# An antibody Fv against a PadR domain

The target is a bacterial protein containing a transcription regulator PadR N-terminal domain.

Target sequence: MASPDALRGHVDAMLLSVLADGPVHGYGAIERIRERSDGALDFPSGTVYPALKRLEGRGLIEGEWASSGRSKRVYRLTPAGTRALADERSDWAATSTVISRVLGAARA

Starting Fv: VH: EVQLQQSGAELARPGASVKLSCKASGYTSTYRLMQWVKQRPGQGLEWIGAIGLYNGNTRYIQNFKGKATLTADKSSSTAYMQLSSLASEDSAVYYCARRNYRSPSIGLDYWGQGTSVTVSS VL: DIVMTQSPASLSMAIGEKVTIRCITSTDLEFVLNWYQQKPGEPPKLLISETDDLQPGVPSRFSSSGYGTDFVFTIENMLSEDVADYYCLQGLGGIYTFGGGTKLEIK

Predicted starting complex, target first:
Amino acid sequence: MASPDALRGHVDAMLLSVLADGPVHGYGAIERIRERSDGALDFPSGTVYPALKRLEGRGLIEGEWASSGRSKRVYRLTPAGTRALADERSDWAATSTVISRVLGAARA
Amino acid sequence: EVQLQQSGAELARPGASVKLSCKASGYTSTYRLMQWVKQRPGQGLEWIGAIGLYNGNTRYIQNFKGKATLTADKSSSTAYMQLSSLASEDSAVYYCARRNYRSPSIGLDYWGQGTSVTVSS
Amino acid sequence: DIVMTQSPASLSMAIGEKVTIRCITSTDLEFVLNWYQQKPGEPPKLLISETDDLQPGVPSRFSSSGYGTDFVFTIENMLSEDVADYYCLQGLGGIYTFGGGTKLEIK
């Protein structure tokens, strides 16, 4: 099972994917990744929050402070984020096939 | 619409084992983790651990390592908890619970009705 | 391990009075703390998530506030139907911890 460090280069795509389920705050995104990976991926906030900031700076997601104050920032996909997610899914499908053949995982 | 159906009450002797089940139905195909919680009579709630329904990955709080064994059958969306070496302190109601992934909240929204385990000498 | 100290352990209130329950944590949770109600013979029911988000169908007399390590749960104008046990809960890092609970009774 892959470690969170080995998958850090893919955290941006995972965040886009879980935000496709609807808006949520950063802790909720961490929980969506944990739930969707059946507990295999437990990214620390020190990995996730910089990634959210990076995605927001690229215009792929947008954040809004909740009406209950400035303690909760809720993120959602933008149209550009939706397109980027589709590209990430296509690229991963191709990449994972190639890596699996080189590593011999398909023979298992 | 999501329902967690737990198995029926168990009566066991000290030293025995019991296996409890929790079947998920409704919109459960999007939920992968099942949480387990213990509550002794007149006592508070105590988290036991969690299991991934598709990959079988488990996490336990230290107090329940060796006491509880979590397994799952993904084809039936059913989680199981086996309690071994039963003692009087294991007499409790055991709940399964899950998060509603469609909700923006991250709380445990869905709870089974609980399974009562009674250990009597 | 995160320690959740919930107080009081029990509380007797008259109908119409204000109920106050506190939850003190050993770790900074920011806003990530949930409140549950449990009536006799029933499983816990989520009332409030992320400190102050009332769940659908929960009456507005229920509220909660706090940040970091100190959280307060309030019922304005207690009704007989509010007789229950109440728990705070955190799930940081996928490990859940409940407060010790508060038994709420009618005086």

All structures and outcomes here are computed, and none has been tested by experiment. H: and L: mark the binder's heavy and light chains, each numbered sequentially, while unprefixed residues belong to the target.

At the start, the heavy chain lies against the target helix bearing E31, R32, R34 and E35 and the following loop with D38 and D42. The light chain meets H25, Y27, S71 and K72. Each trial modifies the current lead, initially this design.

## CDR-H3 and its neighbours

H:R59 in CDR-H2 forms a salt bridge with D42 near R34, while H:P104 in CDR-H3 grazes P23, V24, H25 and R32. How does H:R59D + H:P104L affect predicted binding? It suffers, and no reliable pose emerges. Placing an acid where it could repel D42 is a plausible cause, though the leucine may contribute.

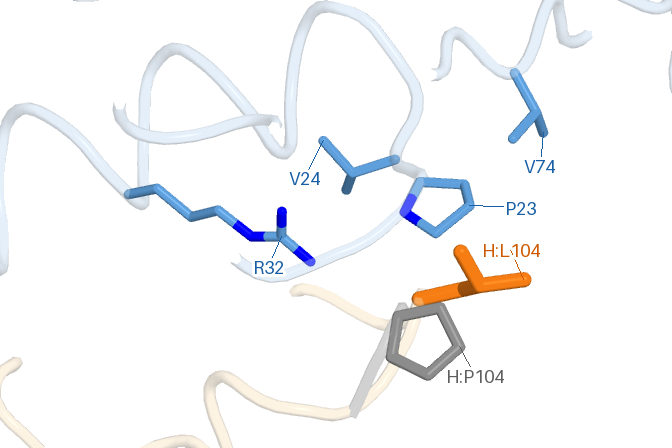
H:P104L near P23, V24, R32 and V74, with the old side chain gray, the new one orange and target residues blue. These views use one predicted model apiece and draw its polar contacts as dashes; the discussion ignores those that don't recur across predictions.

H:I106 in CDR-H3 rests against Y27 and E31, and L:F31 in CDR-L1 against H25, S71 and K72. Is H:I106F + L:F31N predicted to bind worse than the current lead? Yes, far worse, with no trustworthy pose. Asparagine may be too small and polar to replace the light chain's ring, but the added heavy-chain bulk could also matter.

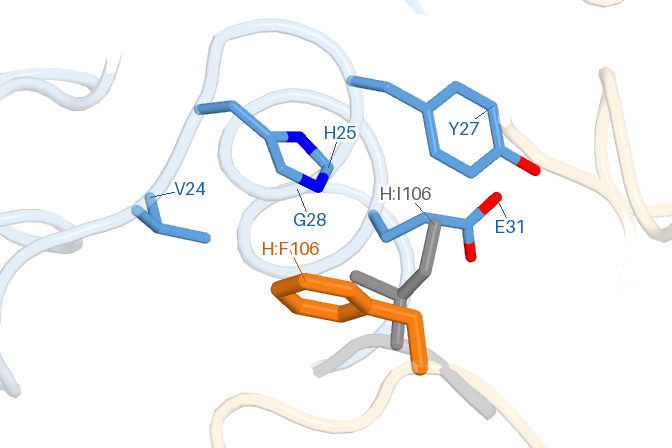
H:I106F near V24, H25, Y27, G28 and E31.

L:L92 in CDR-L3 also lies against Y27 and hydrogen-bonds to it through its backbone. Might H:I106D + L:L92F be expected to bind more poorly? No, binding should be similar. The aspartate only brushes E31, the phenylalanine keeps the Y27 packing, and H:R99 gains a salt bridge with E31. These changes may offset one another, and the lead stays.

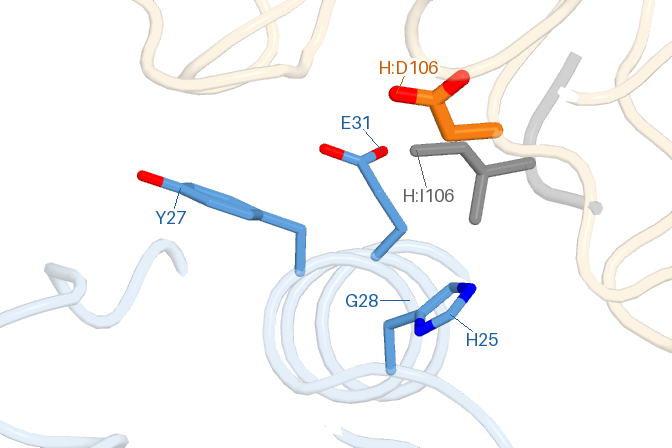
H:I106D near H25, Y27, G28 and E31.

## Around the D38 loop

H:Y54 in CDR-H2 hardly reaches D38, and H:N100 in CDR-H3 has no lasting target contact. What does H:Y54N + H:N100D do to predicted binding? It improves, making this the current lead. H:N54 packs against D38 and hydrogen-bonds to it, as suits a short amide beside an acid. H:Y101 also gains a hydrogen bond to D21. H:D100 still makes no steady contact, but could act indirectly.

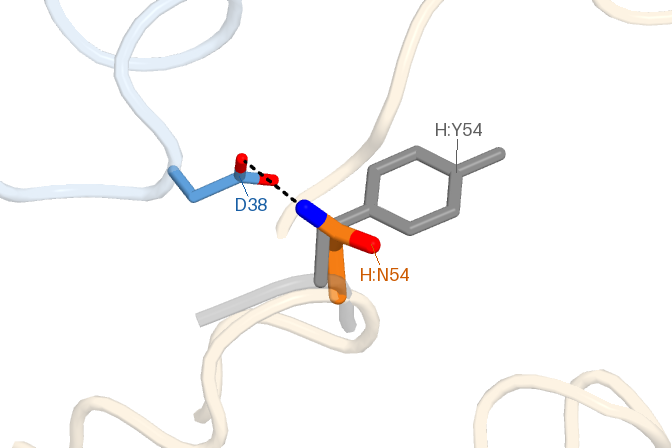
H:Y54N beside D38.

H:L33 in CDR-H1 lies against R34, E35 and D38, while L:F31 now contacts Y27 too. Is H:L33V + L:F31Y a worse binder in the prediction? Yes, by a wide margin. The tyrosine adds hydrogen bonds to the G26 and Y27 backbone, but valine loses R34, and CDR-H3 loses contacts with E31 and R32. The shorter side chain or the extra hydroxyl may unsettle the fit.

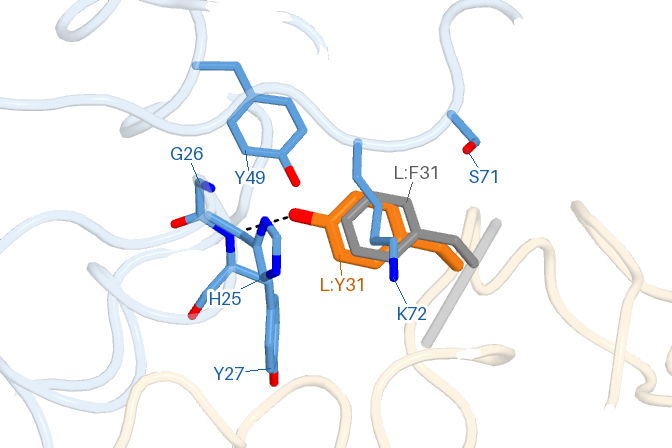
L:F31Y near H25, G26, Y27, Y49, S71 and K72.

In CDR-H2, H:L53 makes no steady contact, and H:N55 packs against D38 and hydrogen-bonds to its backbone. Should H:L53Y + H:N55G be expected to bind more poorly? No, it should bind better, and it becomes the current lead. Both new residues bond to D38 through their backbones, and H:N57 gains a bond to the D38 backbone, although H:N54 loses a hydrogen bond. Glycine's flexibility may help the loop settle around the acid.

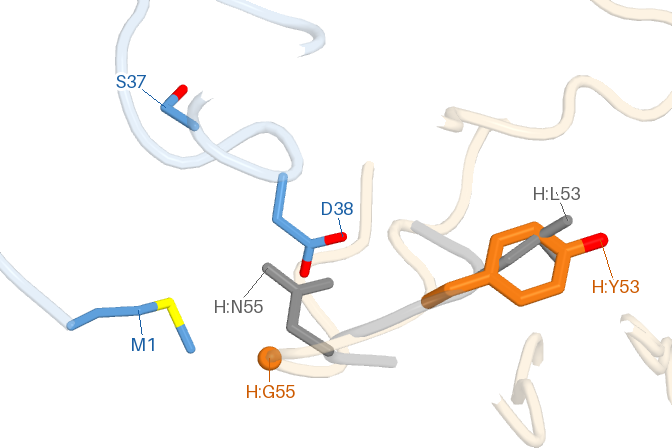
H:N55G and H:L53Y near M1, S37 and D38.

H:R32 in CDR-H1 now only skims E35 and D38, and L:Q55 in CDR-L2 has no steady contact. How does predicted binding respond to H:R32F + L:Q55E? It suffers badly. Neither new residue engages the target. H:L33 loses R34, and H:Y53 and H:N54 lose backbone bonds to D38, while H:N57 gains contacts there. The contacts do not reveal which substitution causes this shift.

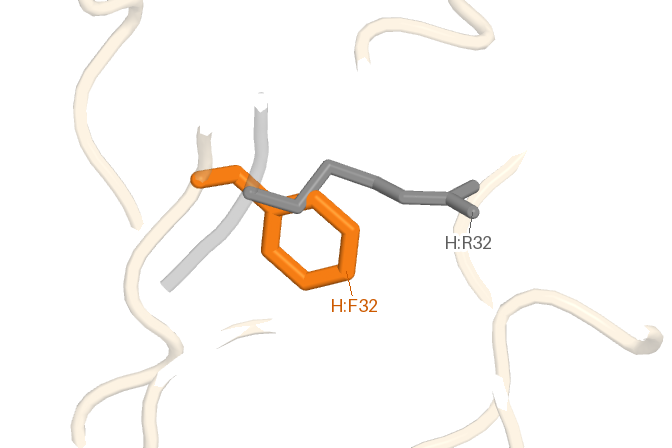
H:R32F, with the old binder laid onto the new pose and no target residue close enough to draw.

## The central helix and its flanks

H:R99 in CDR-H3 packs against E31 and E35, forming a salt bridge with E35 despite nearby R32. L:D53 in CDR-L2 pairs with K72. Is H:R99Q + L:D53E predicted to bind worse? Yes, much worse. The K72 bridge survives, but glutamine retains only E31, and H:Y101 loses D21 and E35. Removing a positive charge beside two glutamates is the likelier cause.

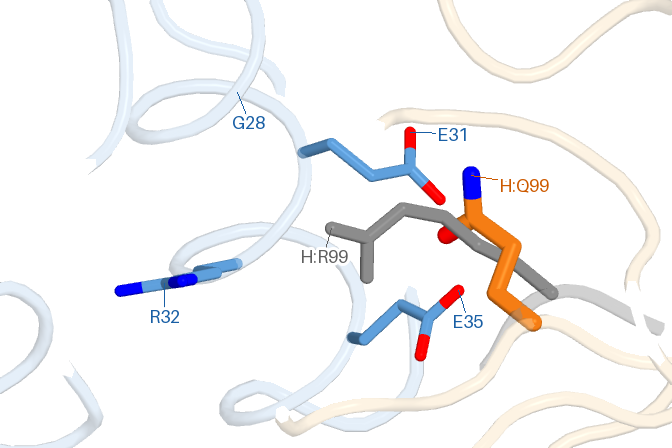
H:R99Q near G28, E31, R32 and E35.

Along the same loop, H:Y101 hydrogen-bonds to D21 and packs against D21, R32, E35 and R36. Might H:R99Y + H:Y101V be expected to bind more poorly? Yes, poorer binding is expected. H:Y99 still contacts both glutamates, while H:V101 keeps E35 and bonds to R32 through its backbone. Packing seemingly cannot replace the salt bridge, though the lost D21 bond may count too.

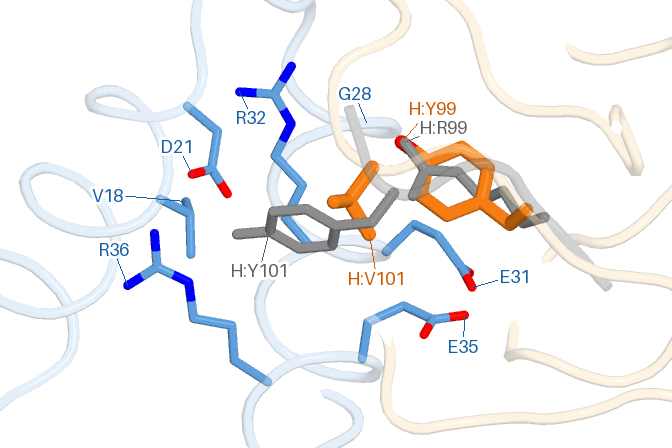
H:Y101V and H:R99Y near D21, E31, R32, E35 and R36.

H:G55 bonds to D38 through its backbone, and L:F31 sits against H25, Y27, S71 and K72. What is the predicted effect of H:G55N + L:F31N? Binding suffers severely, and no reliable pose is found. Earlier leads dock with H:N55, whereas both variants carrying L:N31 lack a dependable pose, so suspicion falls on losing the ring.

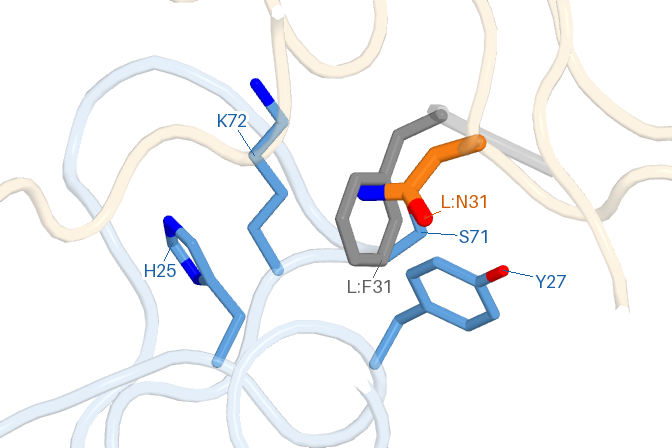
L:F31N near H25, Y27, S71 and K72.

H:L33 now spans R34, E35, D38 and G39, the last two in the loop that H:G55 meets. Is H:L33A + H:G55Y predicted to be worse than the current lead? Yes, far worse. Alanine merely grazes E35. H:Y55 keeps the backbone bond and packs against D38, but H:Y53 and H:N54 lose contacts there. Lost leucine packing, a crowded CDR-H2, or both could be responsible.

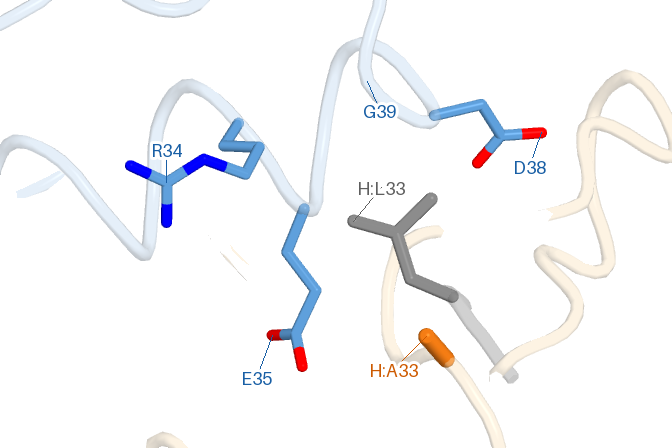
H:L33A near R34, E35, D38 and G39.

H:R32 lightly touches E35 and D38, as H:P104 does P23, V24 and H25. Would H:R32F + H:P104Q be expected to bind more poorly? No, it should bind better, and it becomes the current lead. H:F32 only brushes E35, but H:Q104 packs against P23 and bonds to H25 through its backbone, perhaps using the amide hydrogen that proline lacks. H:R59 also gains a bond to the G39 backbone. H:R32F thus appears in both a loss and a gain, so its partner substitution evidently matters.

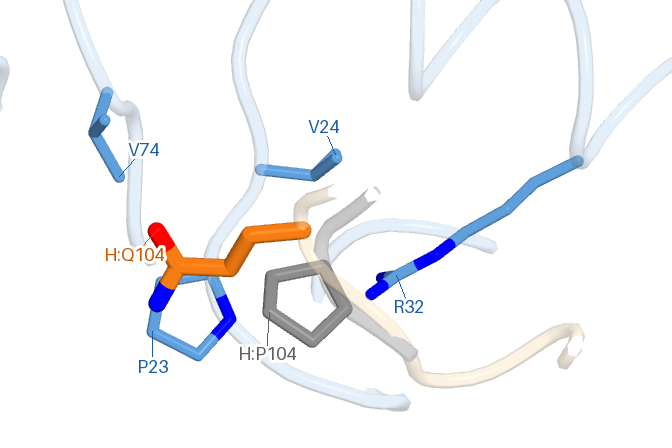
H:P104Q near P23, V24, R32 and V74.

## From D21 to D42

H:R102 in CDR-H3 forms a salt bridge and a hydrogen bond with D21, and its backbone bonds to R32. L:G93 in CDR-L3 grazes R34. How does H:R102V + L:G93N alter predicted binding? It is essentially unaltered, and the lead stays. Valine keeps only the R32 bond, and asparagine adds no firm contact, suggesting that this salt bridge is dispensable.

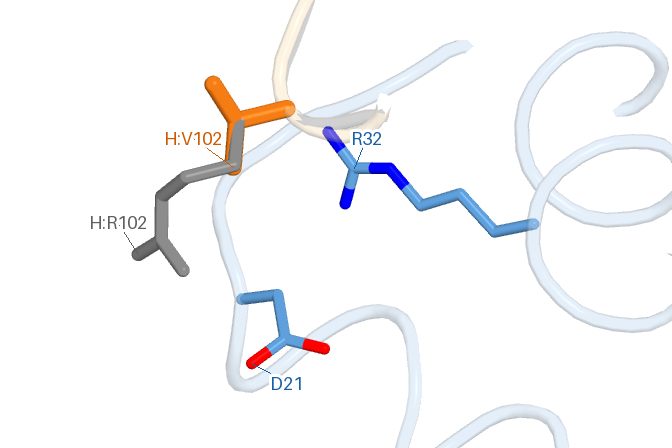
H:R102V near D21 and R32.

H:R59 pairs with D42 and bonds to G39, while H:R99 pairs with E35. Is H:R59F + H:R99E worse in the prediction? Yes, far worse, with no credible pose. Two bridging arginines disappear and an acid is introduced at the position facing E31 and E35, so charge mismatch is a likely explanation.

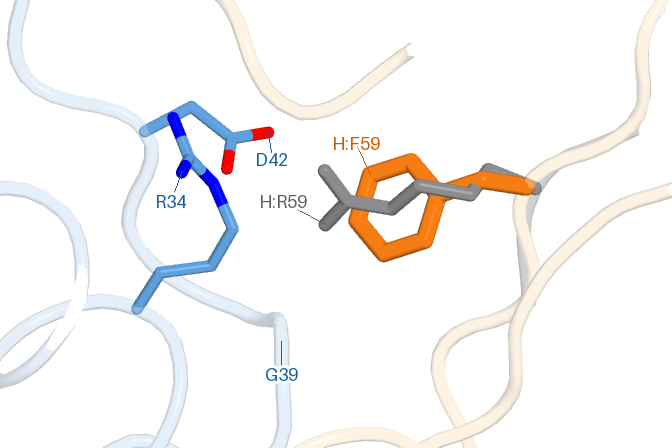
H:R59F near R34, G39 and D42, with the variant laid onto the earlier design's pose.

H:L33 rests against R34, D38 and G39, and H:R102 holds D21 and R32. Might H:L33T + H:R102W be expected to bind more poorly? Yes, much poorer binding is expected. Threonine scarcely reaches E35, and tryptophan packs against D21 without the arginine's bonds. Since valine is tolerated at H:102, shortening H:L33 again looks costly, although tryptophan's bulk may contribute.

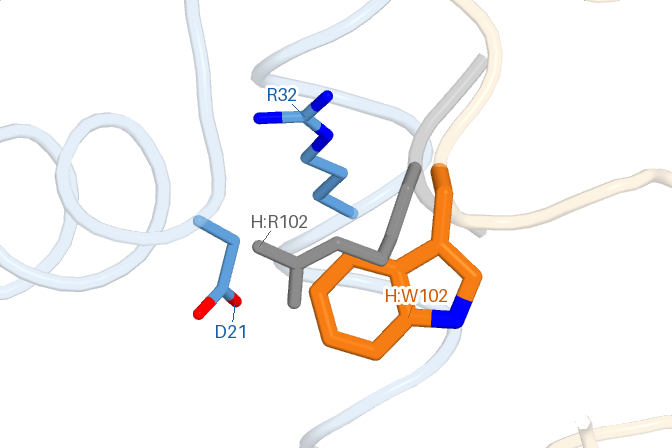
H:R102W near D21 and R32.

H:Y53 bonds to D38 through its backbone, and H:Y101 engages D21, R32 and R36. What does H:Y53S + H:Y101P do to predicted binding? It stays about the same, so the lead is kept. Serine preserves the backbone bond, which needs no ring. Proline makes no steady contact, but H:S103 picks up a backbone bond to R32, perhaps compensating. This also points to H:R99Y as the likelier liability in its earlier pairing with H:Y101V.

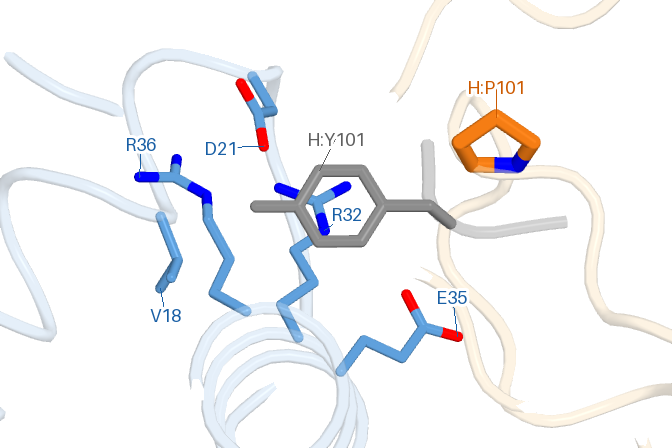
H:Y101P near V18, D21, R32, E35 and R36.

## CDR-L3 and the helix face

L:L92 lies against Y27, and L:G93 just reaches R34. Is L:L92I + L:G93W predicted to bind worse? No, it is roughly equivalent, and the lead stays. Isoleucine keeps the Y27 packing, and even tryptophan only skims R34. This edge of the interface appears tolerant of size and shape.

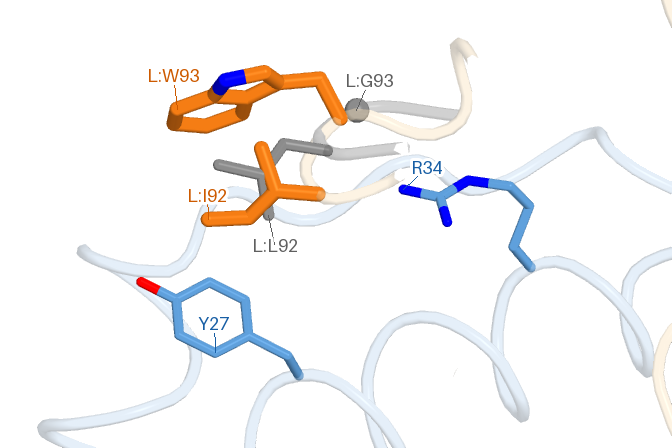
L:L92I and L:G93W near Y27 and R34.

H:F32 brushes E35, while H:R99 packs against E31 and bridges to E35. Might H:F32H + H:R99T be expected to bind more poorly? Yes, far poorer binding is expected. Histidine touches as lightly as phenylalanine, but threonine hardly reaches either glutamate. Losing the arginine's length and charge is the probable cause.

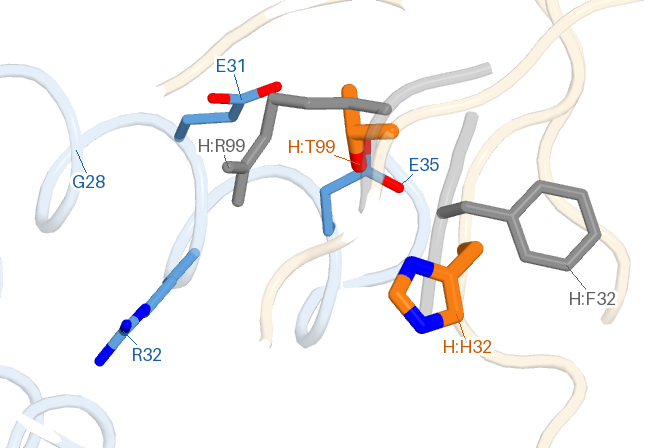
H:R99T and H:F32H near G28, E31, R32 and E35.

## What the target wants

The best design carries H:R32F + H:L53Y + H:Y54N + H:N55G + H:N100D + H:P104Q. It has a confidently modelled interface and is predicted to bind far better than the start.

Final Fv: VH: EVQLQQSGAELARPGASVKLSCKASGYTSTYFLMQWVKQRPGQGLEWIGAIGYNGGNTRYIQNFKGKATLTADKSSSTAYMQLSSLASEDSAVYYCARRDYRSQSIGLDYWGQGTSVTVSS VL: DIVMTQSPASLSMAIGEKVTIRCITSTDLEFVLNWYQQKPGEPPKLLISETDDLQPGVPSRFSSSGYGTDFVFTIENMLSEDVADYYCLQGLGGIYTFGGGTKLEIK

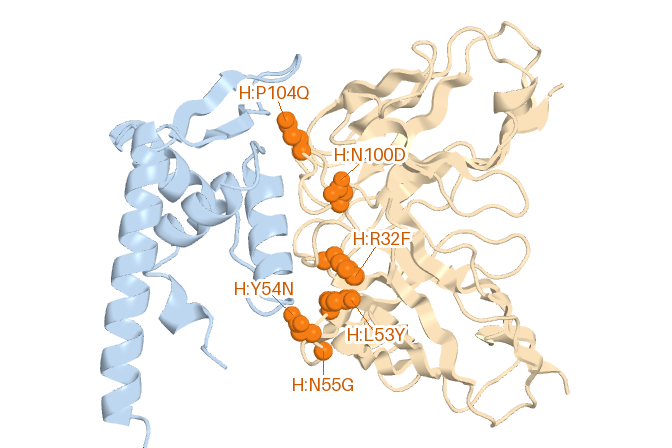
The final complex, with the target pale blue, the binder pale orange and side chains that differ from the start as orange spheres.

The predictions favor long, positive side chains facing the target's acids: H:R99 at E31 and E35, and H:R59 at D42. They also favor leucine at H:33, by the end of the helix, and phenylalanine at L:31, among H25, Y27, S71 and K72. Every variant replacing one of these four fares worse, although each carries a second substitution.

Around D38, the predictions favor backbone hydrogen bonding from CDR-H2, with asparagine at H:54 and glycine at H:55. Glutamine at H:104 appears to suit P23 and H25. The acids L:D52 and L:D53 pair with K72 in the final model, though their importance is not isolated.

There is more latitude at H:53, H:101, H:102, H:106 and L:93, and several hydrophobic side chains serve at L:92. The changes to avoid are removing or reversing the charge at H:59 or H:99, shortening H:L33, and putting a more polar residue at L:31.